A largely helical surface crowded with arginine and lysine poses an awkward chemical problem. Its side chains are long, flexible and well solvated, so a binder must repay the cost of ordering them and stripping their water, while also accommodating the acidic and nonpolar groups among them. The site here was such a surface, on a tetratricopeptide repeat protein from Aureispira, and the binder was an antibody Fv. All structures and binding effects described here were predicted by computation, not measured in a laboratory.

Target sequence: MNMKDDYPGDEVFDRIEELCDRGDAYMDEGKYRPALKRFWKAFDLLPAPKTQYPAGTWLLVCIGDINFQVQNYKGGVENLNKAKAFPEGAGNPFLHFRLAQCYFELDEKEAARTEFEQAFKVDGAAIFDDEDPKYWAFFQQKQ

Starting Fv: VH: EVKLHQSGAELVNPGASVKISCKAPGYIFTSNFLEWVKQRPGHGLEWIGEIFPQVEDTNYNEKFKDKATFTADTSSNTAYMQLSSLTSDDSAVYYCAKKGPRYWGQGTTVTVSS VL: DIELTQSPSSMYASLGERVTITCKASQDIYRDFNWFQQKPGKSPKTLIYHSRYLQDGVPSRFSGSGSGQDYSLIISSLEFEDMGIYYCLQDHGDYHTFGGGTKLELK

Co-folded model of the target and the binder:
Amino acid sequence: MNMKDDYPGDEVFDRIEELCDRGDAYMDEGKYRPALKRFWKAFDLLPAPKTQYPAGTWLLVCIGDINFQVQNYKGGVENLNKAKAFPEGAGNPFLHFRLAQCYFELDEKEAARTEFEQAFKVDGAAIFDDEDPKYWAFFQQKQ
Amino acid sequence: EVKLHQSGAELVNPGASVKISCKAPGYIFTSNFLEWVKQRPGHGLEWIGEIFPQVEDTNYNEKFKDKATFTADTSSNTAYMQLSSLTSDDSAVYYCAKKGPRYWGQGTTVTVSS
Amino acid sequence: DIELTQSPSSMYASLGERVTITCKASQDIYRDFNWFQQKPGKSPKTLIYHSRYLQDGVPSRFSGSGSGQDYSLIISSLEFEDMGIYYCLQDHGDYHTFGGGTKLELK
């Protein structure tokens, strides 16, 4: 088979999916650095302009989630905000919730409240259920 | 196009330290890993390690963990590698490289005088 | 650590010849694999990433193939400007490793 006859668009998305699957497997093992490396490799493969692809949304949210989990809150803010420009990024309750947590941990309380409100608007109080109670306590405060 | 700019050549004494810089565009610098590579004269390429600049999350090749220290300054979009306790084996060209797409700096020559 | 065995260490070839350089990994690396070209006095230049994708600006006479442990760089028709040293790199493991290099010279 001649490698030059492959259809790069279709084959590239198969490779992106394969990297995402490996990233997810690393996440299931709690291996955040290997997972992060796979998700970045997959994101970098997206054809330009990357902002047209729902896979970009998924990848940046996964990267932002890892950033939160390893306490890279500044990275989380950058990547989760970037995801807002991708398909179905803005208004995604998980995106907004993780972004709010990153802002909270950076002591950016006004930004944190704004993002928690966006997540709450879609998913209600349930989105706080399996998280540190400090986030719900903060959200309940009057300004 | 992404371009990486490294600091100039260094001539240093044995036992001293040297700090090499690598500047990248801001939108790239904070969103991905940056790596460092060594090349001795007449030798191949050796991977020293990588840094994620936002929190200075570093990963060193075991061979270099007591030799190299990576830092970053996100306000200037600049990564640094410090080499300590220099010997003649540390005389080399050192490259930084940006992951995805991978672009290389122009190299920094370090010469340890005997 | 994942070792890469690159072959040959040097070779001579004629203009217009098809050139093949190989790299074998000590374990499966799932196409987390790259090829670079280095000319004298210059920094390395990326040719191929993810084992077979061509970097922008690289001539189409370059191609990459392989999976698992076995990878190849192919120059379909050698040109004068293709002289230099070629390196492979795996970025599958936490620690990345280069192959030993292949010096390509014209006959």
């Amino acid at each position: 088979m001649n490698m030059k006859d492959d259809y790069p668009g279709d084959e590239v998305f198969d490779r992106i999916e394969e990297l995402c699957d490996r990233g997810d497997a690393y996440m299931d093992e709690g291996k955040y650095r290997p997972a992060l490396k796979r998700f970045w490799k997959a994101f970098d493969l997206l054809p330009a302009p990357k902002t047209q692809y729902p896979a970009g949304t998924w990848l940046l949210v996964c990267i932002g989630d890892i950033n939160f989990q390893v306490q890279n809150y500044k990275g989380g803010v950058e990547n989760l905000n970037k995801a807002k420009a991708f398909p179905e990024g803005a208004g995604n309750p998980f995106l907004h919730f993780r972004l709010a947590q990153c802002y909270f941990e950076l002591d950016e309380k006004e930004a944190a409240r704004t993002e928690f409100e966006q997540a709450f608007k879609v998913d209600g109080a349930a989105i706080f259920d399996d998280e540190d109670p400090k986030y719900w306590a903060f959200f309940q405060q009057k300004q | 196009e992404v371009k990486l700019h490294q600091s100039g050549a260094e001539l240093v004494n044995p036992g001293a330290s040297v700090k090499i810089s690598c500047k990248a565009p801001g939108y790239i610098f904070t969103s991905n890993f940056l790596e460092w590579v060594k090349q001795r004269p007449g030798h191949g390429l050796e991977w020293i390690g990588e840094i994620f600049p936002q929190v200075e999350d570093t990963n060193y090749n075991e061979k270099f963990k007591d030799k190299a220290t990576f830092t970053a300054d996100t306000s200037s979009n600049t990564a640094y590698m410090q080499l300590s306790s220099l010997t003649s084996d540390d005389s080399a060209v050192y490259y930084c490289a940006k992951k995805g797409p991978r672009y290389w700096g122009q190299g920094t020559t370090v010469t340890v005088s005997s | 650590d994942i070792e890469l065995t690159q072959s040959p260490s040097s070779m001579y070839a004629s203009l217009g010849e098809r050139v093949t350089i190989t790299c074998k990994a000590s374990q499966d690396i799932y196409r987390d694999f790259n090829w670079f070209q280095q000319k004298p006095g210059k920094s390395p230049k990326t040719l191929i990433y993810h084992s077979r994708y061509l970097q922008d600006g690289v001539p189409s006479r370059f191609s990459g193939s392989g999976s698992g442990q076995d990878y190849s760089l192919i120059i379909s028709s050698l040109e004068f400007e293709d002289m230099g040293i070629y390196y492979c790199l795996q970025d599958h493991g936490d620690y990345h490793t280069f192959g030993g290099g292949t010096k390509l010279e014209l006959k």

Binder residues carry H: for the heavy chain or L: for the light chain, and are numbered sequentially rather than by an antibody scheme. Residues without a prefix belong to the target. Each mutant was built on the current lead, initially the starting Fv, and compared with it.

Taken on its own, L:Y53F in CDR-L2 appeared binding-neutral in the prediction. L:Tyr53 had hydrogen-bonded to Glu11 and rested against Glu11, Val12, Arg15 and Leu45. Phenylalanine gave up the hydrogen bond but kept the packing, which suggested that the hydroxyl contributed little. The change was not kept.

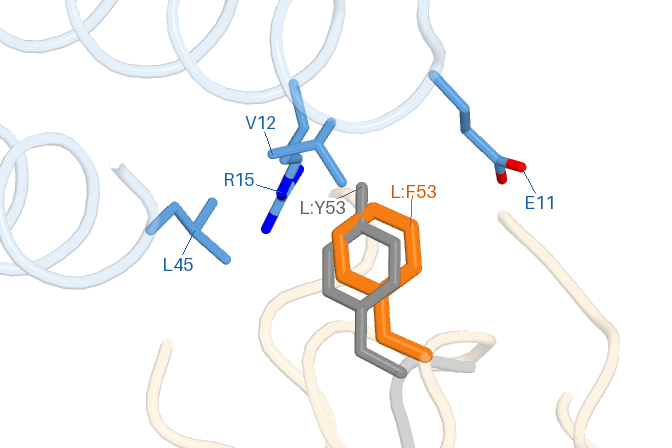
L:Y53F beside Glu11, Val12, Arg15 and Leu45, with the old side chain gray, the new one orange and target residues blue. These views use one predicted model apiece and draw its polar contacts as dashes; the text counts only contacts that most of the models share.

With H:G100Q installed in CDR-H3, the Fv was predicted to be a far inferior binder. The glycine had only grazed Asp44, whereas glutamine lay against Lys41. Elsewhere, H:Asn32 came away from Trp40, and L:Tyr53 lost its packing on Glu11 and Arg15. In this background, the added side chain may have unsettled other parts of the interface.

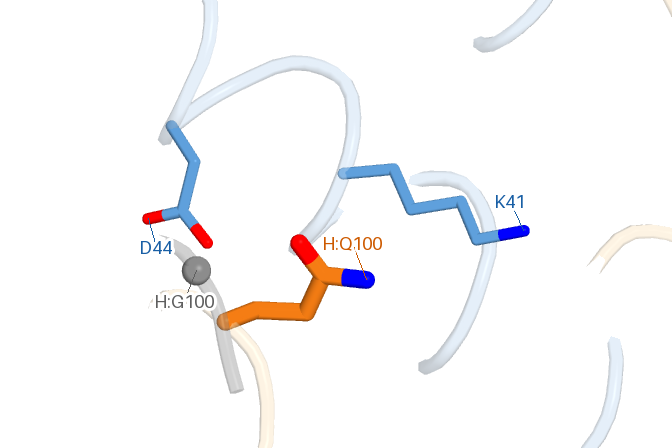
H:G100Q with the target's Lys41 and Asp44.

The predicted affinity conferred by L:D32S in CDR-L1 trailed that of the current lead by a wide margin. L:Asp32 had formed salt bridges with Arg15, Arg22, Arg38 and Lys41, and the serine mutant could not be placed on the target reliably. A neutral hydroxyl cannot offset such concentrated positive charge, so the carboxylate probably served as an anchor.

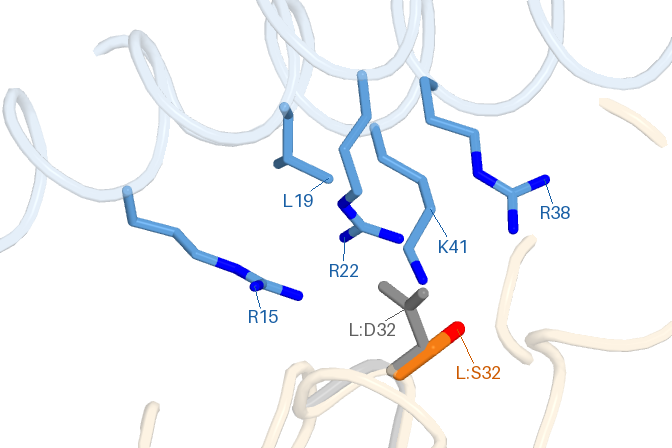
L:D32S laid onto the earlier design's pose, among Arg15, Leu19, Arg22, Arg38 and Lys41.

Following H:D57P in CDR-H2 and H:G100R, the target was expected to be bound far worse than by the current lead. Proline replaced the salt bridge from H:Asp57 to Arg33 with a backbone hydrogen bond, while H:Arg100 reached Trp40 and paired with Asp44. The Fv shifted, pulling H:Ser31 and H:Asn32 off Trp40 and H:Phe33 off Leu36. The new ion pair apparently did not cover these losses, though neither change could be blamed individually.

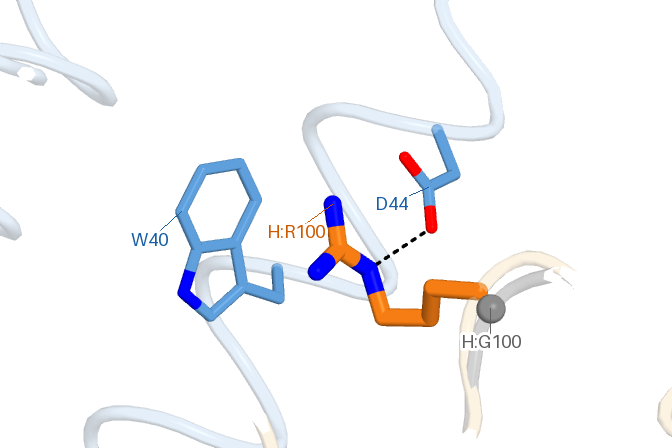
H:G100R with Trp40 and Asp44, the old binder laid onto the new pose.

Modelled affinity after H:F33L in CDR-H1 together with L:D32S was sharply reduced. No dependable binding geometry emerged to compare with the packing of H:Phe33 on Leu36 or the salt bridges of L:Asp32. Since L:D32S had done the same alone, this mutant revealed little about the leucine.

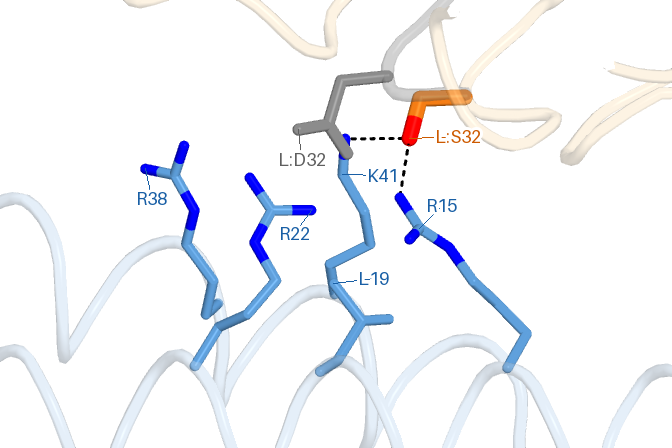
L:D32S with the target's Arg15, Leu19, Arg22, Arg38 and Lys41.

By itself, L:H96Y in CDR-L3 appeared to favor binding in the model. Histidine had scarcely reached Lys37, but tyrosine hydrogen-bonded to it, plausibly because the longer side chain brought an oxygen within range of the ammonium group. The backbone of H:Thr58 also gained a hydrogen bond to Arg33, and H:Gln54 settled against Asn72. This mutant became the current lead.

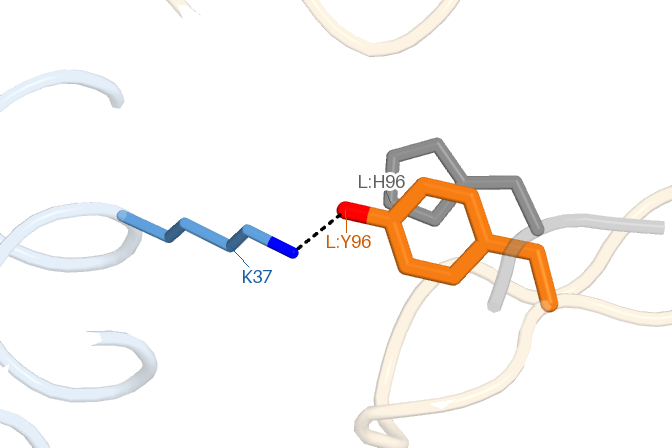
L:H96Y with the target's Lys37.

With L:R52S installed in CDR-L2, the Fv was predicted to be a roughly equivalent binder. Serine made no lasting contact where arginine had paired with Glu11, and L:Arg31 lost its own salt bridge to that glutamate. Meanwhile, H:Arg102 paired with Asp44 and L:His50 packed against Leu19. Either these gains compensated or the Glu11 pairings were worth little. The lead stayed as it was.

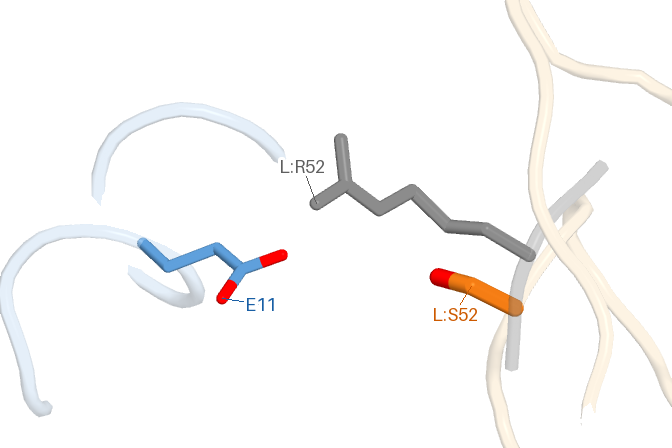
L:R52S with the target's Glu11.

The computed affinity conferred by L:H92Q in CDR-L3 about equalled that of the current lead. Histidine had hydrogen-bonded to Arg22 and, through a backbone interaction, to Arg38. Glutamine bonded to Tyr26 instead, while L:Asp91 picked up a backbone hydrogen bond with Arg38 and L:Asp94 paired with Arg33. The loop seemed to have exchanged one polar network for a comparable one, and the change was set aside.

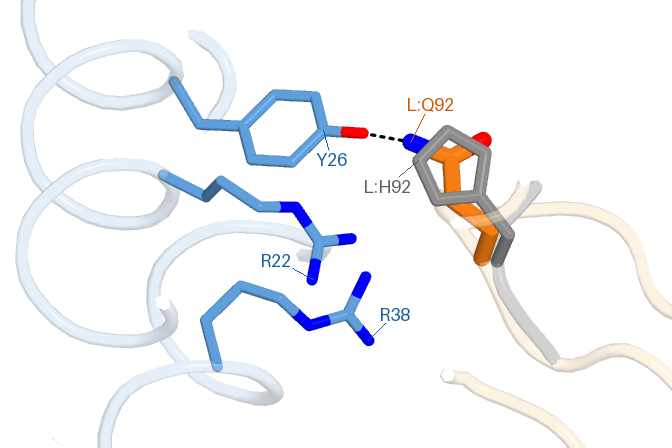
L:H92Q with Arg22, Tyr26 and Arg38.

Following H:Q54G in CDR-H2 and H:G100Q, the target was predicted to be bound better than by the current lead. H:Gln54 had lain against Asn72 and Lys74, whereas glycine just brushed Asn72. H:Gln100 again packed on Lys41, and H:Asp57 gained a hydrogen bond to Tyr32, although H:Ser31 lost its packing on Trp40.

H:G100Q had fared very poorly in the starting Fv, so its effect seemed to depend on context. A smaller, more flexible CDR-H2 may have let the Fv accommodate it, but L:Tyr96 was now present too, and H:Q54G was never tested alone. Both changes were carried forward in the new lead.

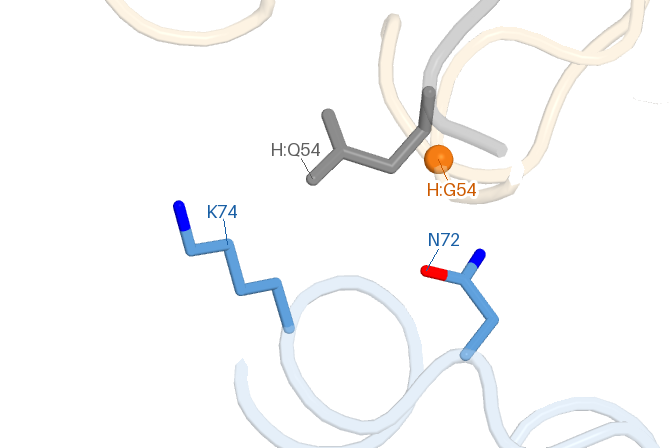
H:Q54G with the target's Asn72 and Lys74.

Predicted affinity after H:Q100Y was essentially unchanged. Tyrosine preserved the glutamine's packing on Lys41 and added packing and a hydrogen bond with Asp44, which H:Arg102 also engaged. However, L:His92 lost its hydrogen bond to Arg22. There was apparently room for a ring in this background, but no net benefit, so glutamine stayed.

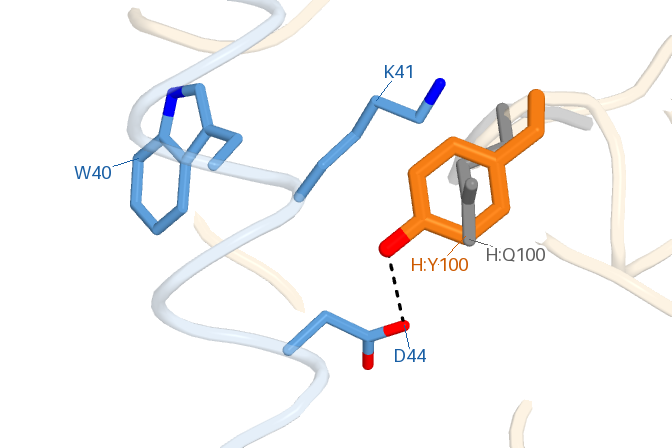
H:Q100Y with Trp40, Lys41 and Asp44.

Taken together, H:S31Q in CDR-H1 and H:R102Y in CDR-H3 appeared to disfavor predicted binding strongly. Glutamine retained the serine's hydrogen bonds with Trp40 and Asn79 and added packing on Trp40 and Gly75. H:Arg102 had been marginally in touch with Asp44, and tyrosine found no steady partner. The contacts of H:Thr30 with Glu78, H:Asn32 with Trp40 and H:Asp57 with Tyr32 were lost. Crowding in CDR-H1 and the loss of positive charge near Asp44 were both plausible causes, and this mutant could not separate them.

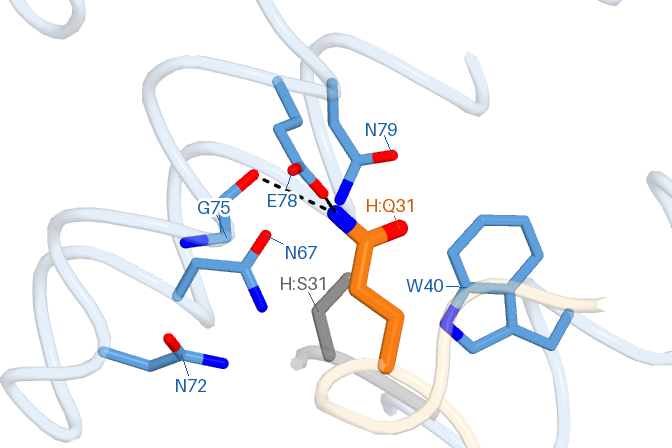
H:S31Q with Trp40, Asn67, Asn72, Gly75, Glu78 and Asn79.

With H:N32R in CDR-H1 and L:R31S in CDR-L1 installed, the Fv was modelled as an equivalent binder, or nearly so. H:Arg32 still packed on Trp40 and formed a salt bridge with Asp44, but H:Lys99 lost its own, suggesting a swap of partners. L:Ser31 gave up the arginine's salt bridge to Glu11 and its contacts with Arg15, while also removing a positive charge from beside Arg15. Gains and losses may have cancelled, and neither change was kept.

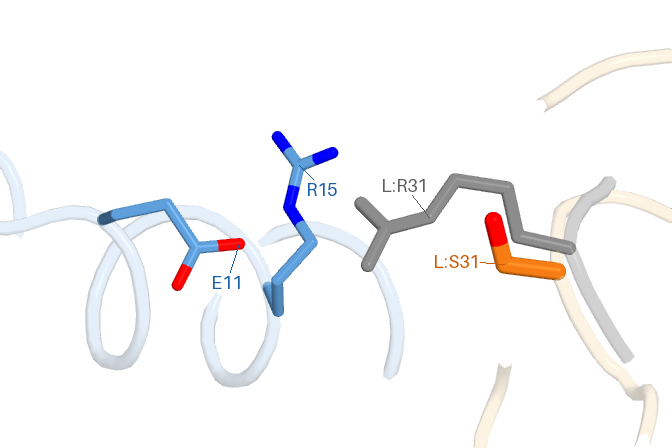
L:R31S with the target's Glu11 and Arg15.

The expected affinity conferred by L:Y53W roughly matched that of the current lead. Tryptophan covered Glu11, Val12, Arg15 and Leu45 as tyrosine had, without the hydrogen bond to Glu11. As with phenylalanine, an aromatic face seemed sufficient, and the larger ring added nothing evident. Tyrosine remained.

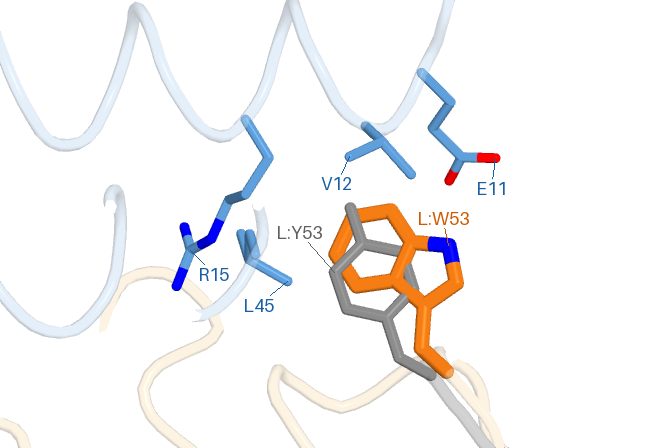
L:Y53W with Glu11, Val12, Arg15 and Leu45.

Following H:F52A in CDR-H2 and the framework change L:Y49F, the target was predicted to be bound worse than by the current lead. H:Phe52 had packed against Tyr32, Leu36 and Asn72, which alanine no longer engaged. Hydrogen bonds from H:Thr30 to Asn72, H:Ser31 to Asn79 and H:Asp57 to Tyr32 also went. L:Phe49 sat more firmly on Leu45 than tyrosine had, so the missing heavy-chain ring was the likelier cause, although it was not isolated.

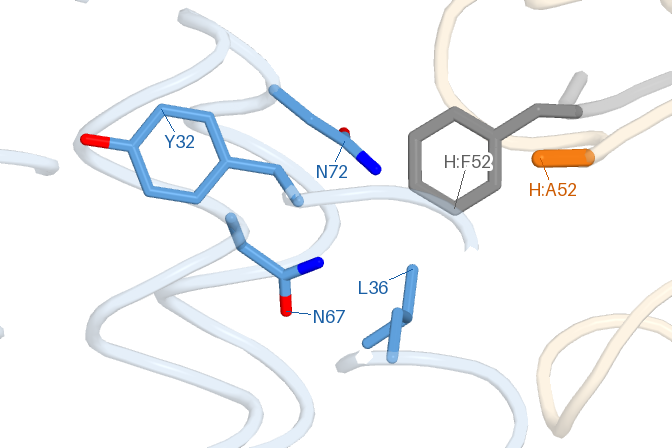
H:F52A with Tyr32, Leu36, Asn67 and Asn72.

Computed affinity after H:F33I and the CDR-L3 change L:D91W was reduced. In the lead, H:Phe33 lay against Arg33 and Lys37, and isoleucine preserved that packing. L:Trp91 rested on Lys41 but could not replace the aspartate's salt bridge, and L:Asp32 lost its bridges to Arg38 and Lys41. Poorer charge pairing in the basic cluster offered a reasonable explanation, though a cost from isoleucine could not be excluded.

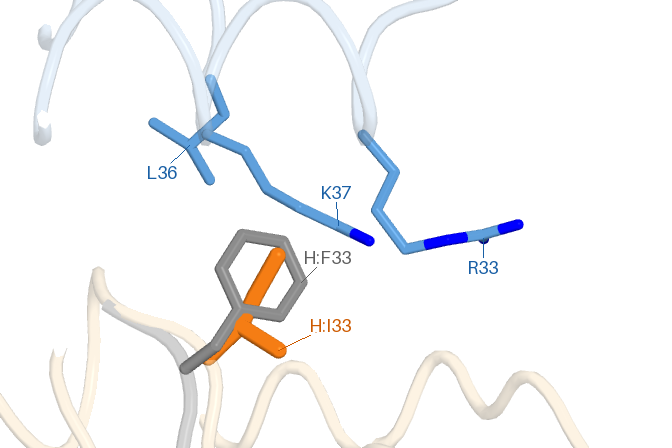
H:F33I with Arg33, Leu36 and Lys37.

On its own, H:F33N appeared to disfavor binding heavily in the prediction. Asparagine hardly reached Lys37 and lost the packing on Arg33. The hydrogen bonds from L:Tyr96 to Lys37 and H:Asp57 to Tyr32 disappeared as well. The phenyl ring had probably supported the aliphatic stems of Arg33 and Lys37, helping to position the lysine for its polar partner, which a short amide could not do.

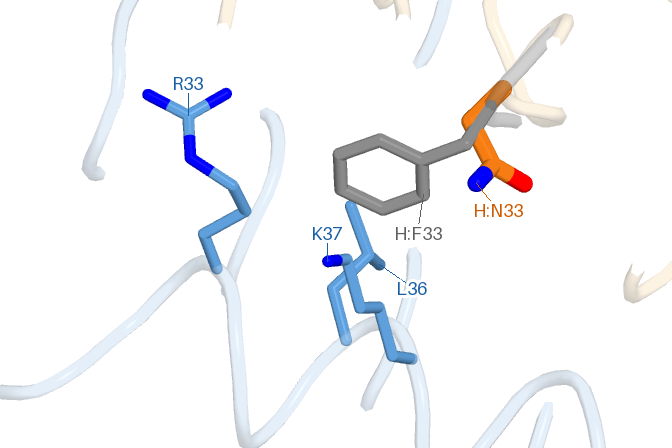
H:F33N with Arg33, Leu36 and Lys37.

The best design overall therefore carried L:H96Y, H:Q54G and H:G100Q. It was predicted to bind far better than the starting Fv, with a confidently modelled interface.

Final Fv: VH: EVKLHQSGAELVNPGASVKISCKAPGYIFTSNFLEWVKQRPGHGLEWIGEIFPGVEDTNYNEKFKDKATFTADTSSNTAYMQLSSLTSDDSAVYYCAKKQPRYWGQGTTVTVSS VL: DIELTQSPSSMYASLGERVTITCKASQDIYRDFNWFQQKPGKSPKTLIYHSRYLQDGVPSRFSGSGSGQDYSLIISSLEFEDMGIYYCLQDHGDYYTFGGGTKLELK

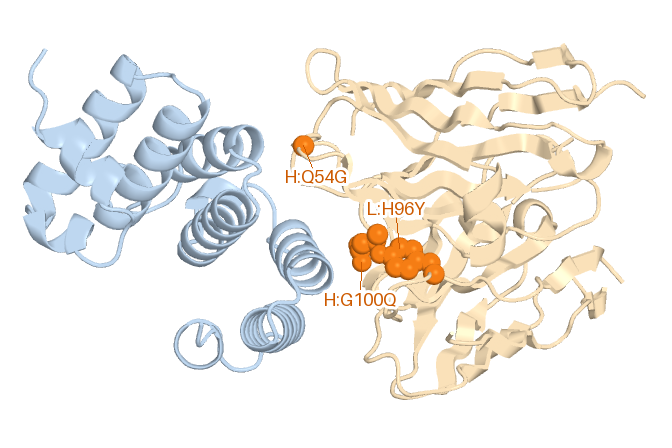
The whole final complex, with the target pale blue, the binder pale orange and side chains that differ from the start as orange spheres.

For this target, the predictions favored a carboxylate at L:32 facing Arg15, Arg22, Arg38 and Lys41 and, less certainly, another at L:91 beside Lys41. Around Lys37, they favored nonpolar bulk at H:33 and a tyrosine at L:96 able to hydrogen-bond to the lysine. A ring at H:52 against Tyr32, Leu36 and Asn72 also seemed worth keeping, as did the original CDR-H1 residues along Trp40, Glu78 and Asn79. Glutamine or tyrosine at H:100 was supported only alongside H:Gly54 and L:Tyr96.

The predictions were more permissive at L:53, where each aromatic residue tried served about equally, and at L:52 and L:92, which tolerated serine and glutamine respectively. They argued against neutralizing L:Asp32, placing a small polar residue at H:33, or adding a local contact at the expense of the surrounding packing and salt bridges.